Redesigning a minibinder against a DUF3168 domain-containing protein

The binder covers a patch of strands and adjoining loops on its target, a DUF3168 domain-containing protein. The patch is largely acidic, with several glutamates and aspartates, but it also includes an arginine and nonpolar residues such as alanine, valine and proline.

Target sequence: MGPSIELQKLLYDTLRANTAIMAVVGGVYDRVPTSPYGTKNAYISFGPSDVVDDTADCVTSGIHSFQLDVWSKAVGQVEAKTIVDLIYRALHEQELVLTDNALAEIRVDFRRVFTDSDGLTTHGVASVTATIEEPEE

Starting binder, 63 residues: MSPAERAELERRRRFAIQQLRRILALLGRDPDDYRDLTAAEFASLTPPDQALYRRYKRLMAMN

This is the structural model for those sequences.
């Protein structure tokens, strides 16, 4: 779906352009590489996404949900919480623009931080919700 | 409308107004001048910005 791909590119570009985020993460990945941390203690990966059709009379629209995952091997949860909050500030209701589609709304509706099952990694979750209208040809 | 619904409408209006101000700046207008676009101004927008302008108009018409 064209809007979903464009949204992923927007999220990627917005996170990569954020100097505070990039100072603390090794990278932002769709496909997590072998050494994702690099010289840092954290990274961001793209998690699950879905689209619920929100089309009404003359307007083609979808509600896109997109999970961002934060992974941190720093001691304690502070680093992951910091990164999740930086993601929130970078995305939540920010004046972001798509090129081919209309970004009608963007929010970070949900944030969570917990210790992963390995007992050593902290996992942060930011759930992004965006309403995207597809303009007529 | 419930207080929760009103709060949601206000959040959506704020986002739509941010997009309107960007559109007005692209057109060389004062971003605080919310007079309706002329037909020529609207036609000059990209299809996504036309969609955002129509959404702004829809949100402002609600009450």
């Amino acid at each position: 779906m064209g809007p979903s791909i464009e949204l992923q590119k927007l999220l990627y570009d917005t996170l990569r352009a954020n100097t505070a985020i990039m100072a603390v993460v090794g990278g932002v990945y769709d496909r997590v590489p072998t050494s994702p941390y690099g010289t840092k203690n954290a990274y961001i990966s793209f998690g699950p996404s879905d689209v619920v059709d929100d089309t009404a009379d003359c307007v083609t629209s979808g509600i896109h949900s997109f999970q961002l995952d934060v992974w941190s091997k720093a001691v304690g949860q502070v680093e992951a919480k910091t990164i999740v909050d930086l993601i929130y500030r970078a995305l939540h209701e920010q004046e972001l623009v798509l090129t081919d589609n209309a970004l009608a709304e963007i929010r970070v509706d949900f944030r969570r931080v917990f210790t992963d099952s390995d007992g050593l990694t902290t996992h942060g979750v930011a759930s992004v919700t965006a309403t995207i209208e597809e303009p007529e040809e | 409308m419930s207080p929760a619904e009103r709060a949601e409408l206000e959040r959506r209006r704020r986002f739509a107004i941010q997009q309107l101000r960007r559109i007005l700046a692209l057109l060389g207008r004062d971003p605080d001048d919310y007079r309706d676009l002329t037909a020529a101004e609207f036609a000059s927008l990209t299809p996504p910005d036309q969609a955002l302008y129509r959404r702004y108009k829809r949100l402002m018409a609600m009450n």

Every structure and every effect on binding described here is a computed prediction, not a measurement.

The binder meets the target with its first and third helices. Each candidate below makes one or more replacements in the baseline, meaning the best design so far, and is compared with it. At the outset, the baseline is the starting binder.

The first candidate is R55L, in helix 3. The binder's Arg55 rests against the target's Ala104 and forms a salt bridge with its Glu133. Predicted affinity falls, and the baseline stays as it is. The candidate cannot be placed on the target with confidence, so its contacts are unknown. Leucine could offer a nonpolar surface to an alanine but cannot pair with a glutamate, which makes the lost charge a likely cause.

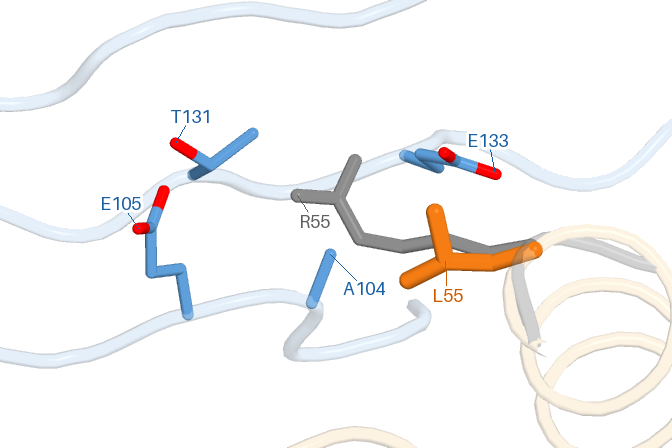
R55L overlaid on the baseline's pose near the target's Ala104 and Glu133, with the old side chain in gray, the new one in orange and target residues in blue. Each close-up shows one of several predicted models, with close polar atoms joined by dashes; only those that persist from model to model count as bonds in the text.

Q19N shortens a side chain in helix 1, where Gln19 hydrogen-bonds to the backbone of the target's Leu96. This candidate is expected to be a stronger binder and becomes the baseline. Asn19 bonds to the backbone of the target's Ala104 instead, and other contacts shift too. The binder's Arg11 takes over from Arg12 in pairing with the target's Glu105, while its Leu52 and Arg55 settle against the target's Ala104 and Glu133, respectively. The binder's Glu8 loses a salt bridge with the target's Arg107 but also escapes the like charge of Glu105. The shorter amide may let both helices seat more comfortably.

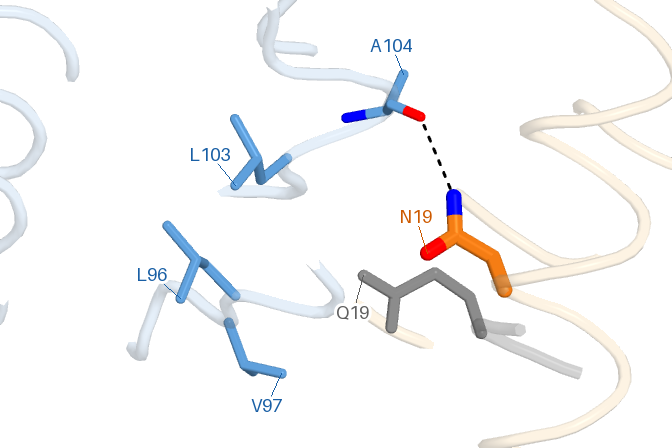
Q19N with the target's Leu96, Val97, Leu103 and Ala104.

Next comes P48Q. Pro48, in helix 3, nestles against the target's Asp100, Asn101, Ala102 and Pro135. The modelled interaction gets much weaker, so proline stays. Gln48 keeps all those neighbors, reaches the target's Thr99 and adds hydrogen bonds to the backbone of Thr99 and Asp100, so the contacts do not explain the loss. One possibility is that proline's compact ring, which restricts the backbone, holds a shape that a flexible side chain cannot maintain.

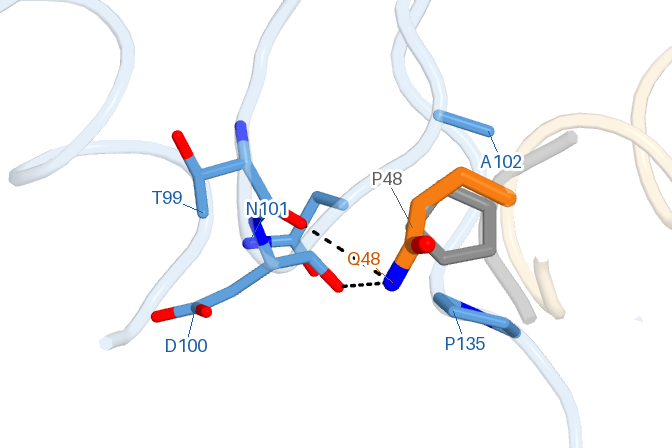
P48Q beside the target's Thr99 to Ala102 and Pro135.

P48R puts a long, positive side chain in place of the same proline, next to the target's Asp100 to Ala102 and Pro135. Predicted affinity is far lower, and the replacement is dropped. No reliable bound arrangement emerges. Any attraction to the nearby aspartate seems insufficient to make up for the missing ring.

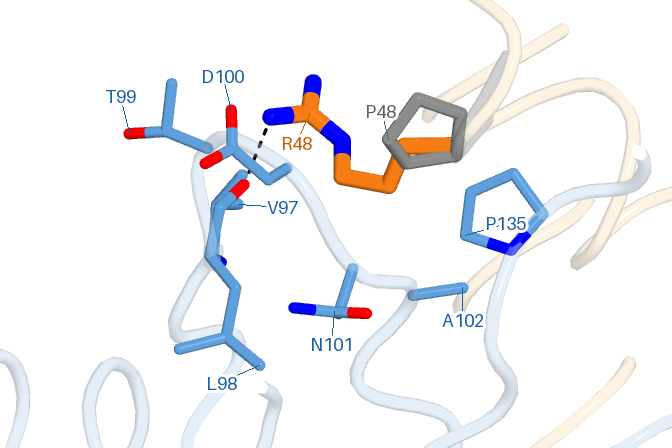
P48R with the target's Val97 to Ala102 and Pro135.

Another candidate combines F15W, R22A and R55L. In helix 1, Phe15 lies against the target's Glu93, Glu105 and Arg107, and Arg22 against its Val97. In helix 3, Arg55 contacts the target's Ala104 and pairs with its Glu133. The combination is predicted to be strongly deleterious and is set aside. Its position on the target is uncertain. R55L was unfavorable alone in the starting binder and may contribute, but the loss cannot be divided among the three replacements.

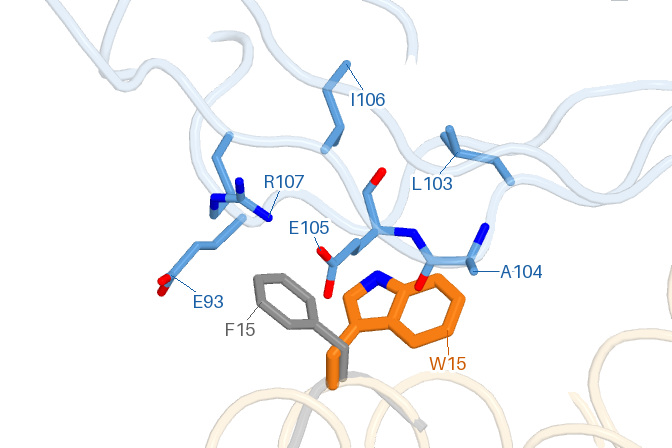
F15W overlaid on the baseline's pose, with the target's Glu93 and Leu103 to Arg107.

L52V trims a helix 3 leucine that covers the target's Ala102 and Ala104. Predicted affinity falls sharply, and leucine is retained. There is no dependable model of the new contacts. Alanines project very little from a strand, so their partner must supply the reach, and valine may be too short. Branching close to the backbone also makes valine less suited to a helix.

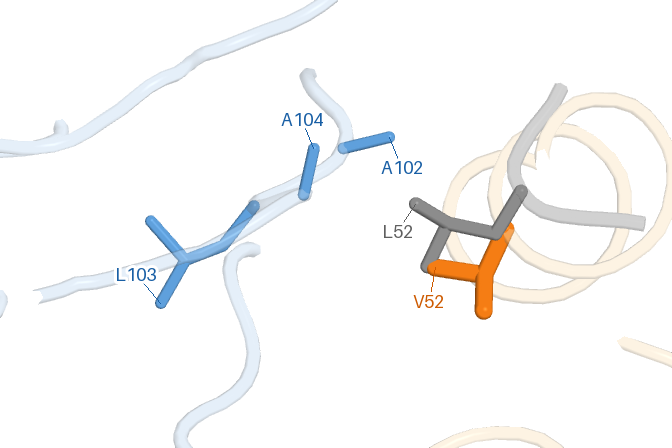
L52V with the target's Ala102, Leu103 and Ala104.

With P48M, the proline that touches the target's Asp100, Asn101, Ala102 and Pro135 gives way to a flexible, nonpolar residue. The candidate is expected to be a much weaker binder and is not kept. How it would sit on the target is unresolved. Polar, charged and nonpolar replacements have now all fared poorly here, suggesting that proline's shape and rigidity matter more than its nonpolar character alone.

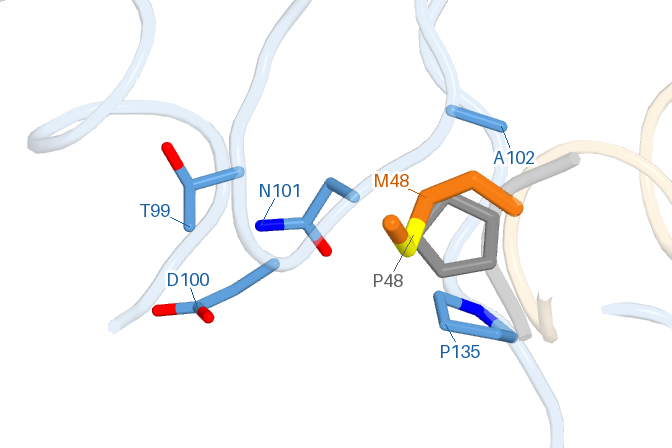
P48M next to the target's Thr99 to Ala102 and Pro135.

Q18Y introduces an aromatic ring in helix 1, where Gln18 leans on the target's Glu95 and hydrogen-bonds to the backbone of its Glu93. The modelled interaction becomes far weaker, leaving the baseline unchanged. Tyr18 still touches Glu95 but lacks the hydrogen bond, and a new salt bridge between the binder's Arg54 and the target's Glu136 does not compensate. A stiff ring is probably less able than a slender chain to bring a hydrogen-bonding group to this loop's backbone.

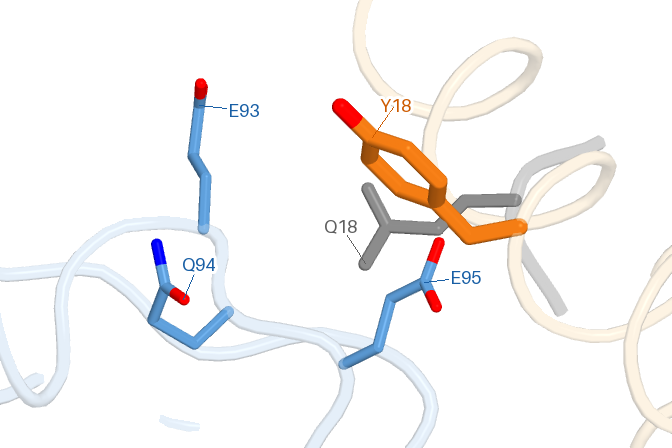
Q18Y with the target's Glu93, Gln94 and Glu95.

F15D exchanges the ring lying across the target's Glu93, Glu105 and Arg107 for a short acidic side chain. Predicted affinity is much lower, so phenylalanine remains. The candidate has no well-defined placement, but chemistry suggests two costs: aspartate gives up a broad packing surface, and it would bring negative charge close to two glutamates.

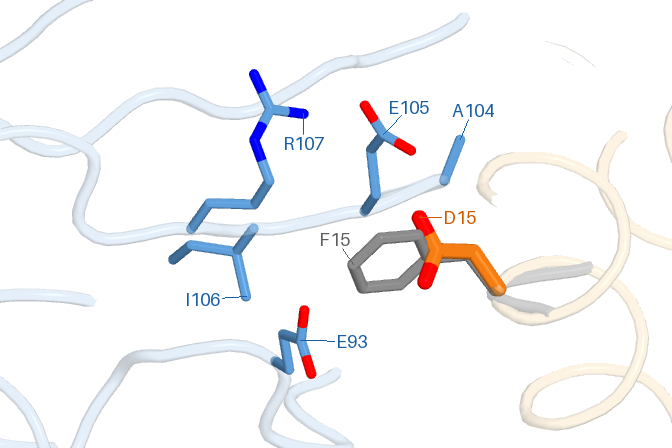
F15D overlaid on the baseline's pose, with the target's Glu93 and Ala104 to Arg107.

R11Q, R12T and R58I are tried together. The binder's Arg11 pairs with the target's Glu105 while sitting near the like charge of its Arg107, and Arg12 only grazes Glu105. In helix 3, Arg58 touches the target's Val59 and pairs with its Glu133. Predicted affinity falls steeply, and all three arginines stay. The new contacts cannot be read with confidence. Removing three positive charges opposite an acidic surface plausibly costs attraction, though this candidate does not show which matters most.

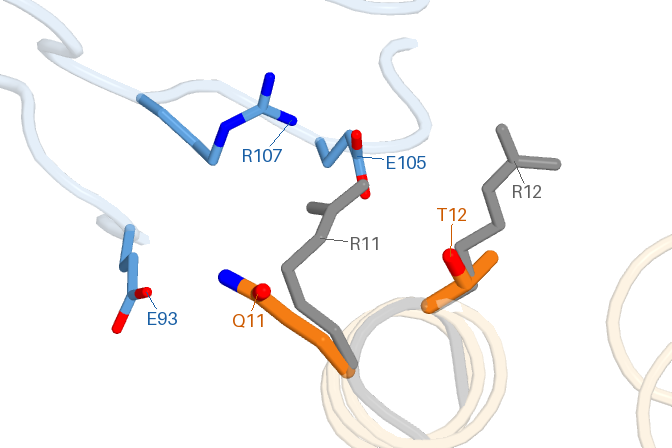
R11Q and R12T overlaid on the baseline's pose, with the target's Glu93, Glu105 and Arg107.

F15W now appears alone, enlarging the ring that meets the target's Glu93, Glu105 and Arg107. It is predicted to be highly deleterious and is discarded. Trp15 still contacts Glu93 and Glu105 but trades Arg107 for the target's Ile106, and the binder's Gln18 loses its contact with the target's Glu95. The larger ring may disturb the fit of its neighbors. Together with F15D, this suggests a site suited to a nonpolar group of about phenylalanine's size.

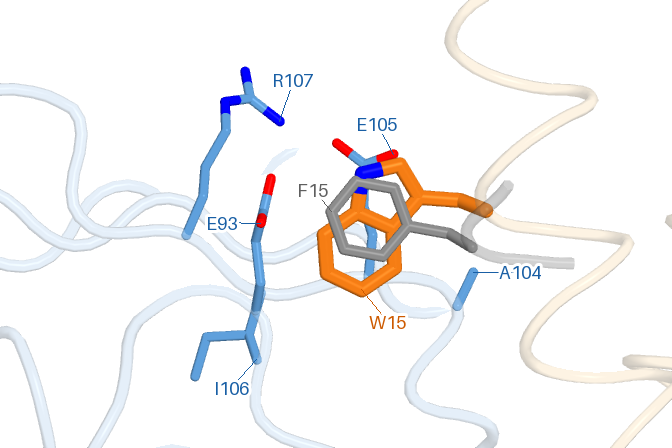
F15W among the target's Glu93 and Ala104 to Arg107.

R11Q is also tested by itself, neutralizing the residue that pairs with the target's Glu105 and lies near its Arg107. The modelled interaction gets much weaker, and the baseline holds. Gln11 makes only glancing contact with either residue. The salt bridge therefore appears to be worth more than relief from the neighboring positive charge. This replacement is enough for a large predicted loss, so the earlier triple says little about positions 12 and 58.

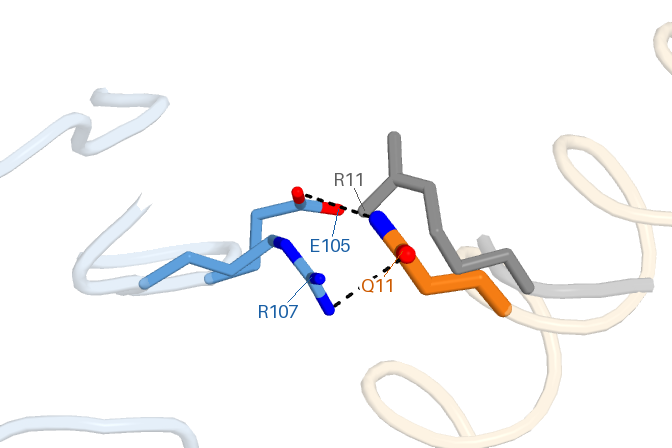
R11Q with the target's Glu105 and Arg107.

Q50R changes a helix 3 glutamine that has no consistent contact with the target. Predicted affinity rises, and Arg50 joins Asn19 in the baseline. The arginine finds no lasting partner on the target either, so direct contacts do not account for the gain. Longer-range attraction to the acidic surface, or an effect on the binder's own helix, may be responsible.

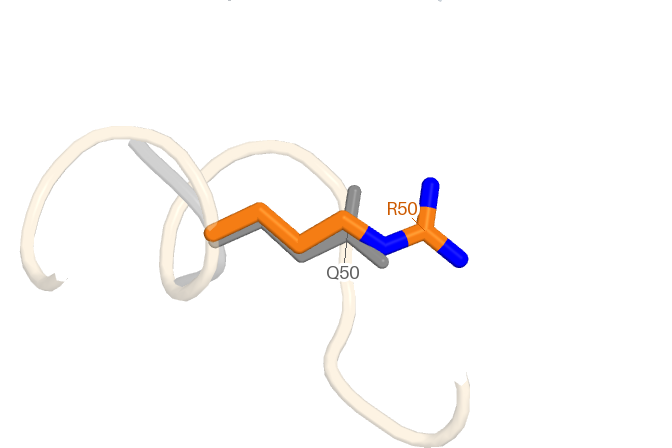
Q50R, with no target residue near enough to be drawn.

The next candidate carries R13K, Q18R and Y56F. In the current baseline Gln18 rests against the target's Glu95, while Arg13 in helix 1 and Tyr56 in helix 3 make no regular contact with the target. The candidate is expected to be a stronger binder, and all three replacements are carried forward. Arg18 stays against Glu95, adds a salt bridge to it, and hydrogen-bonds to the backbone of the target's Glu93, as glutamine did in an earlier baseline. Lys13 and Phe56 remain out of steady contact. Elsewhere, the binder's Arg12 gains a salt bridge with the target's Asp54, and its Phe15 loses touch with the target's Arg107. Arg18 offers an appealing explanation, being flexible and complementary in charge to the loop, but no candidate isolates it and the gain belongs to the set.

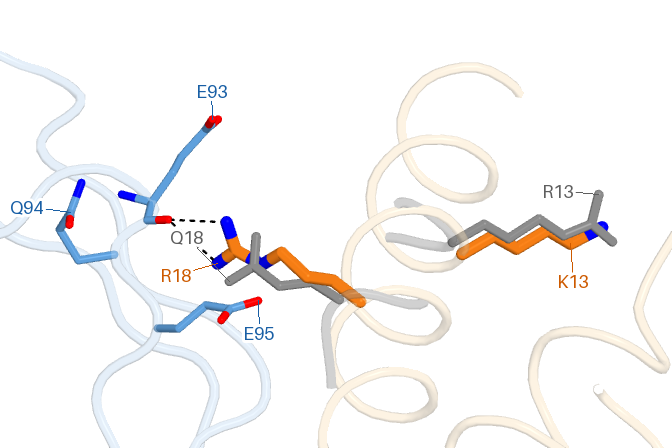
Q18R and R13K, with the target's Glu93, Gln94 and Glu95.

Y34P alters a binder loop, where Tyr34 does not steadily engage the target. The replacement is predicted to be roughly neutral, and the baseline keeps its tyrosine. Pro34 likewise has no regular target partner. The loop seems to tolerate the more restricted backbone without benefiting from it.

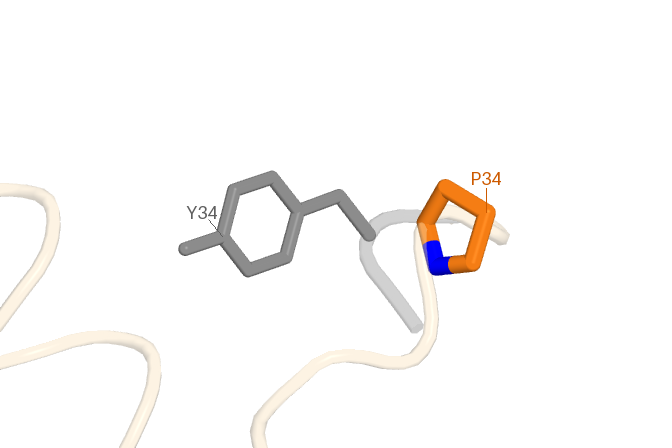
Y34P, with no target residue within drawing range.

E8T removes a negative charge from helix 1. Glu8 lay near the target's Glu105 and Arg107 in the starting binder but has no persistent target contact in the baseline. Predicted affinity is higher, and the replacement is kept. Thr8 has no persistent contact either, leaving the reason open. Like Q50R, it makes the binder's net charge more positive, which may suit an acidic site.

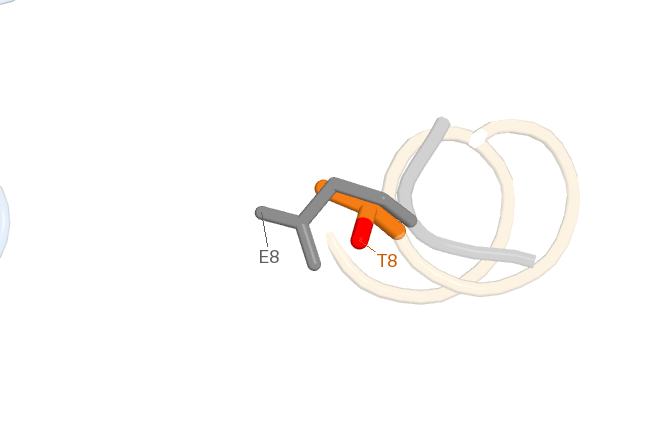
E8T, with no target residue close enough to show.

This candidate is the best design overall. It carries E8T, R13K, Q18R, Q19N, Q50R and Y56F, its predicted affinity is far higher than that of the starting binder, and its interface is modelled with confidence.

Final sequence: MSPAERATLERRKRFAIRNLRRILALLGRDPDDYRDLTAAEFASLTPPDRALYRRFKRLMAMN

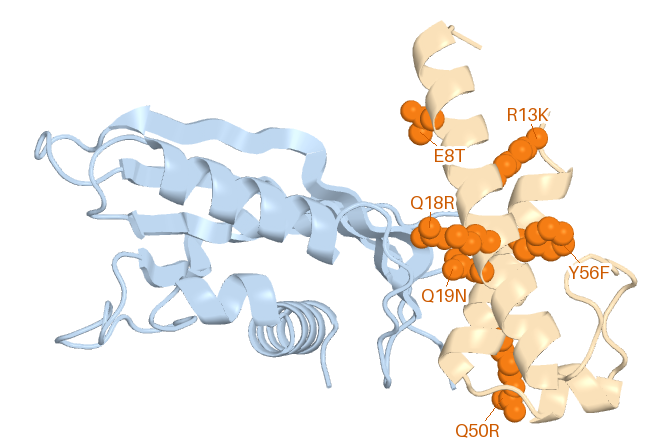
The whole final complex, with the target in pale blue, the binder in pale orange and the side chains that differ from the start as orange spheres.

For this target, the predictions favor a binder that combines positive charges with a few closely fitted uncharged side chains. In helix 1, Arg11, Arg12, Arg14 and Arg18 pair with the target's Glu105, Asp54, Glu93 and Glu95, respectively, and Arg22 lies against its Val97. In helix 3, Arg55 and Arg58 both pair with the target's Glu133. Among these arginines, single replacements directly support those at 11 and 55. The preferred uncharged residues are phenylalanine at 15, against the target's Glu93 and Glu105; a short amide at 19, bonded to the backbone of its Ala104; proline at 48, beside its Asp100 to Ala102 and Pro135; and leucine at 52, over its Ala102 and Ala104. Outside the direct contacts, arginine at 50 and threonine at 8 are favored, possibly through net charge.

The predictions argue against neutralizing Arg11 or Arg55, putting an acid or a larger ring at 15, placing tyrosine at 18, shortening Leu52, or exchanging Pro48 for a long, flexible side chain, even one that adds hydrogen bonds.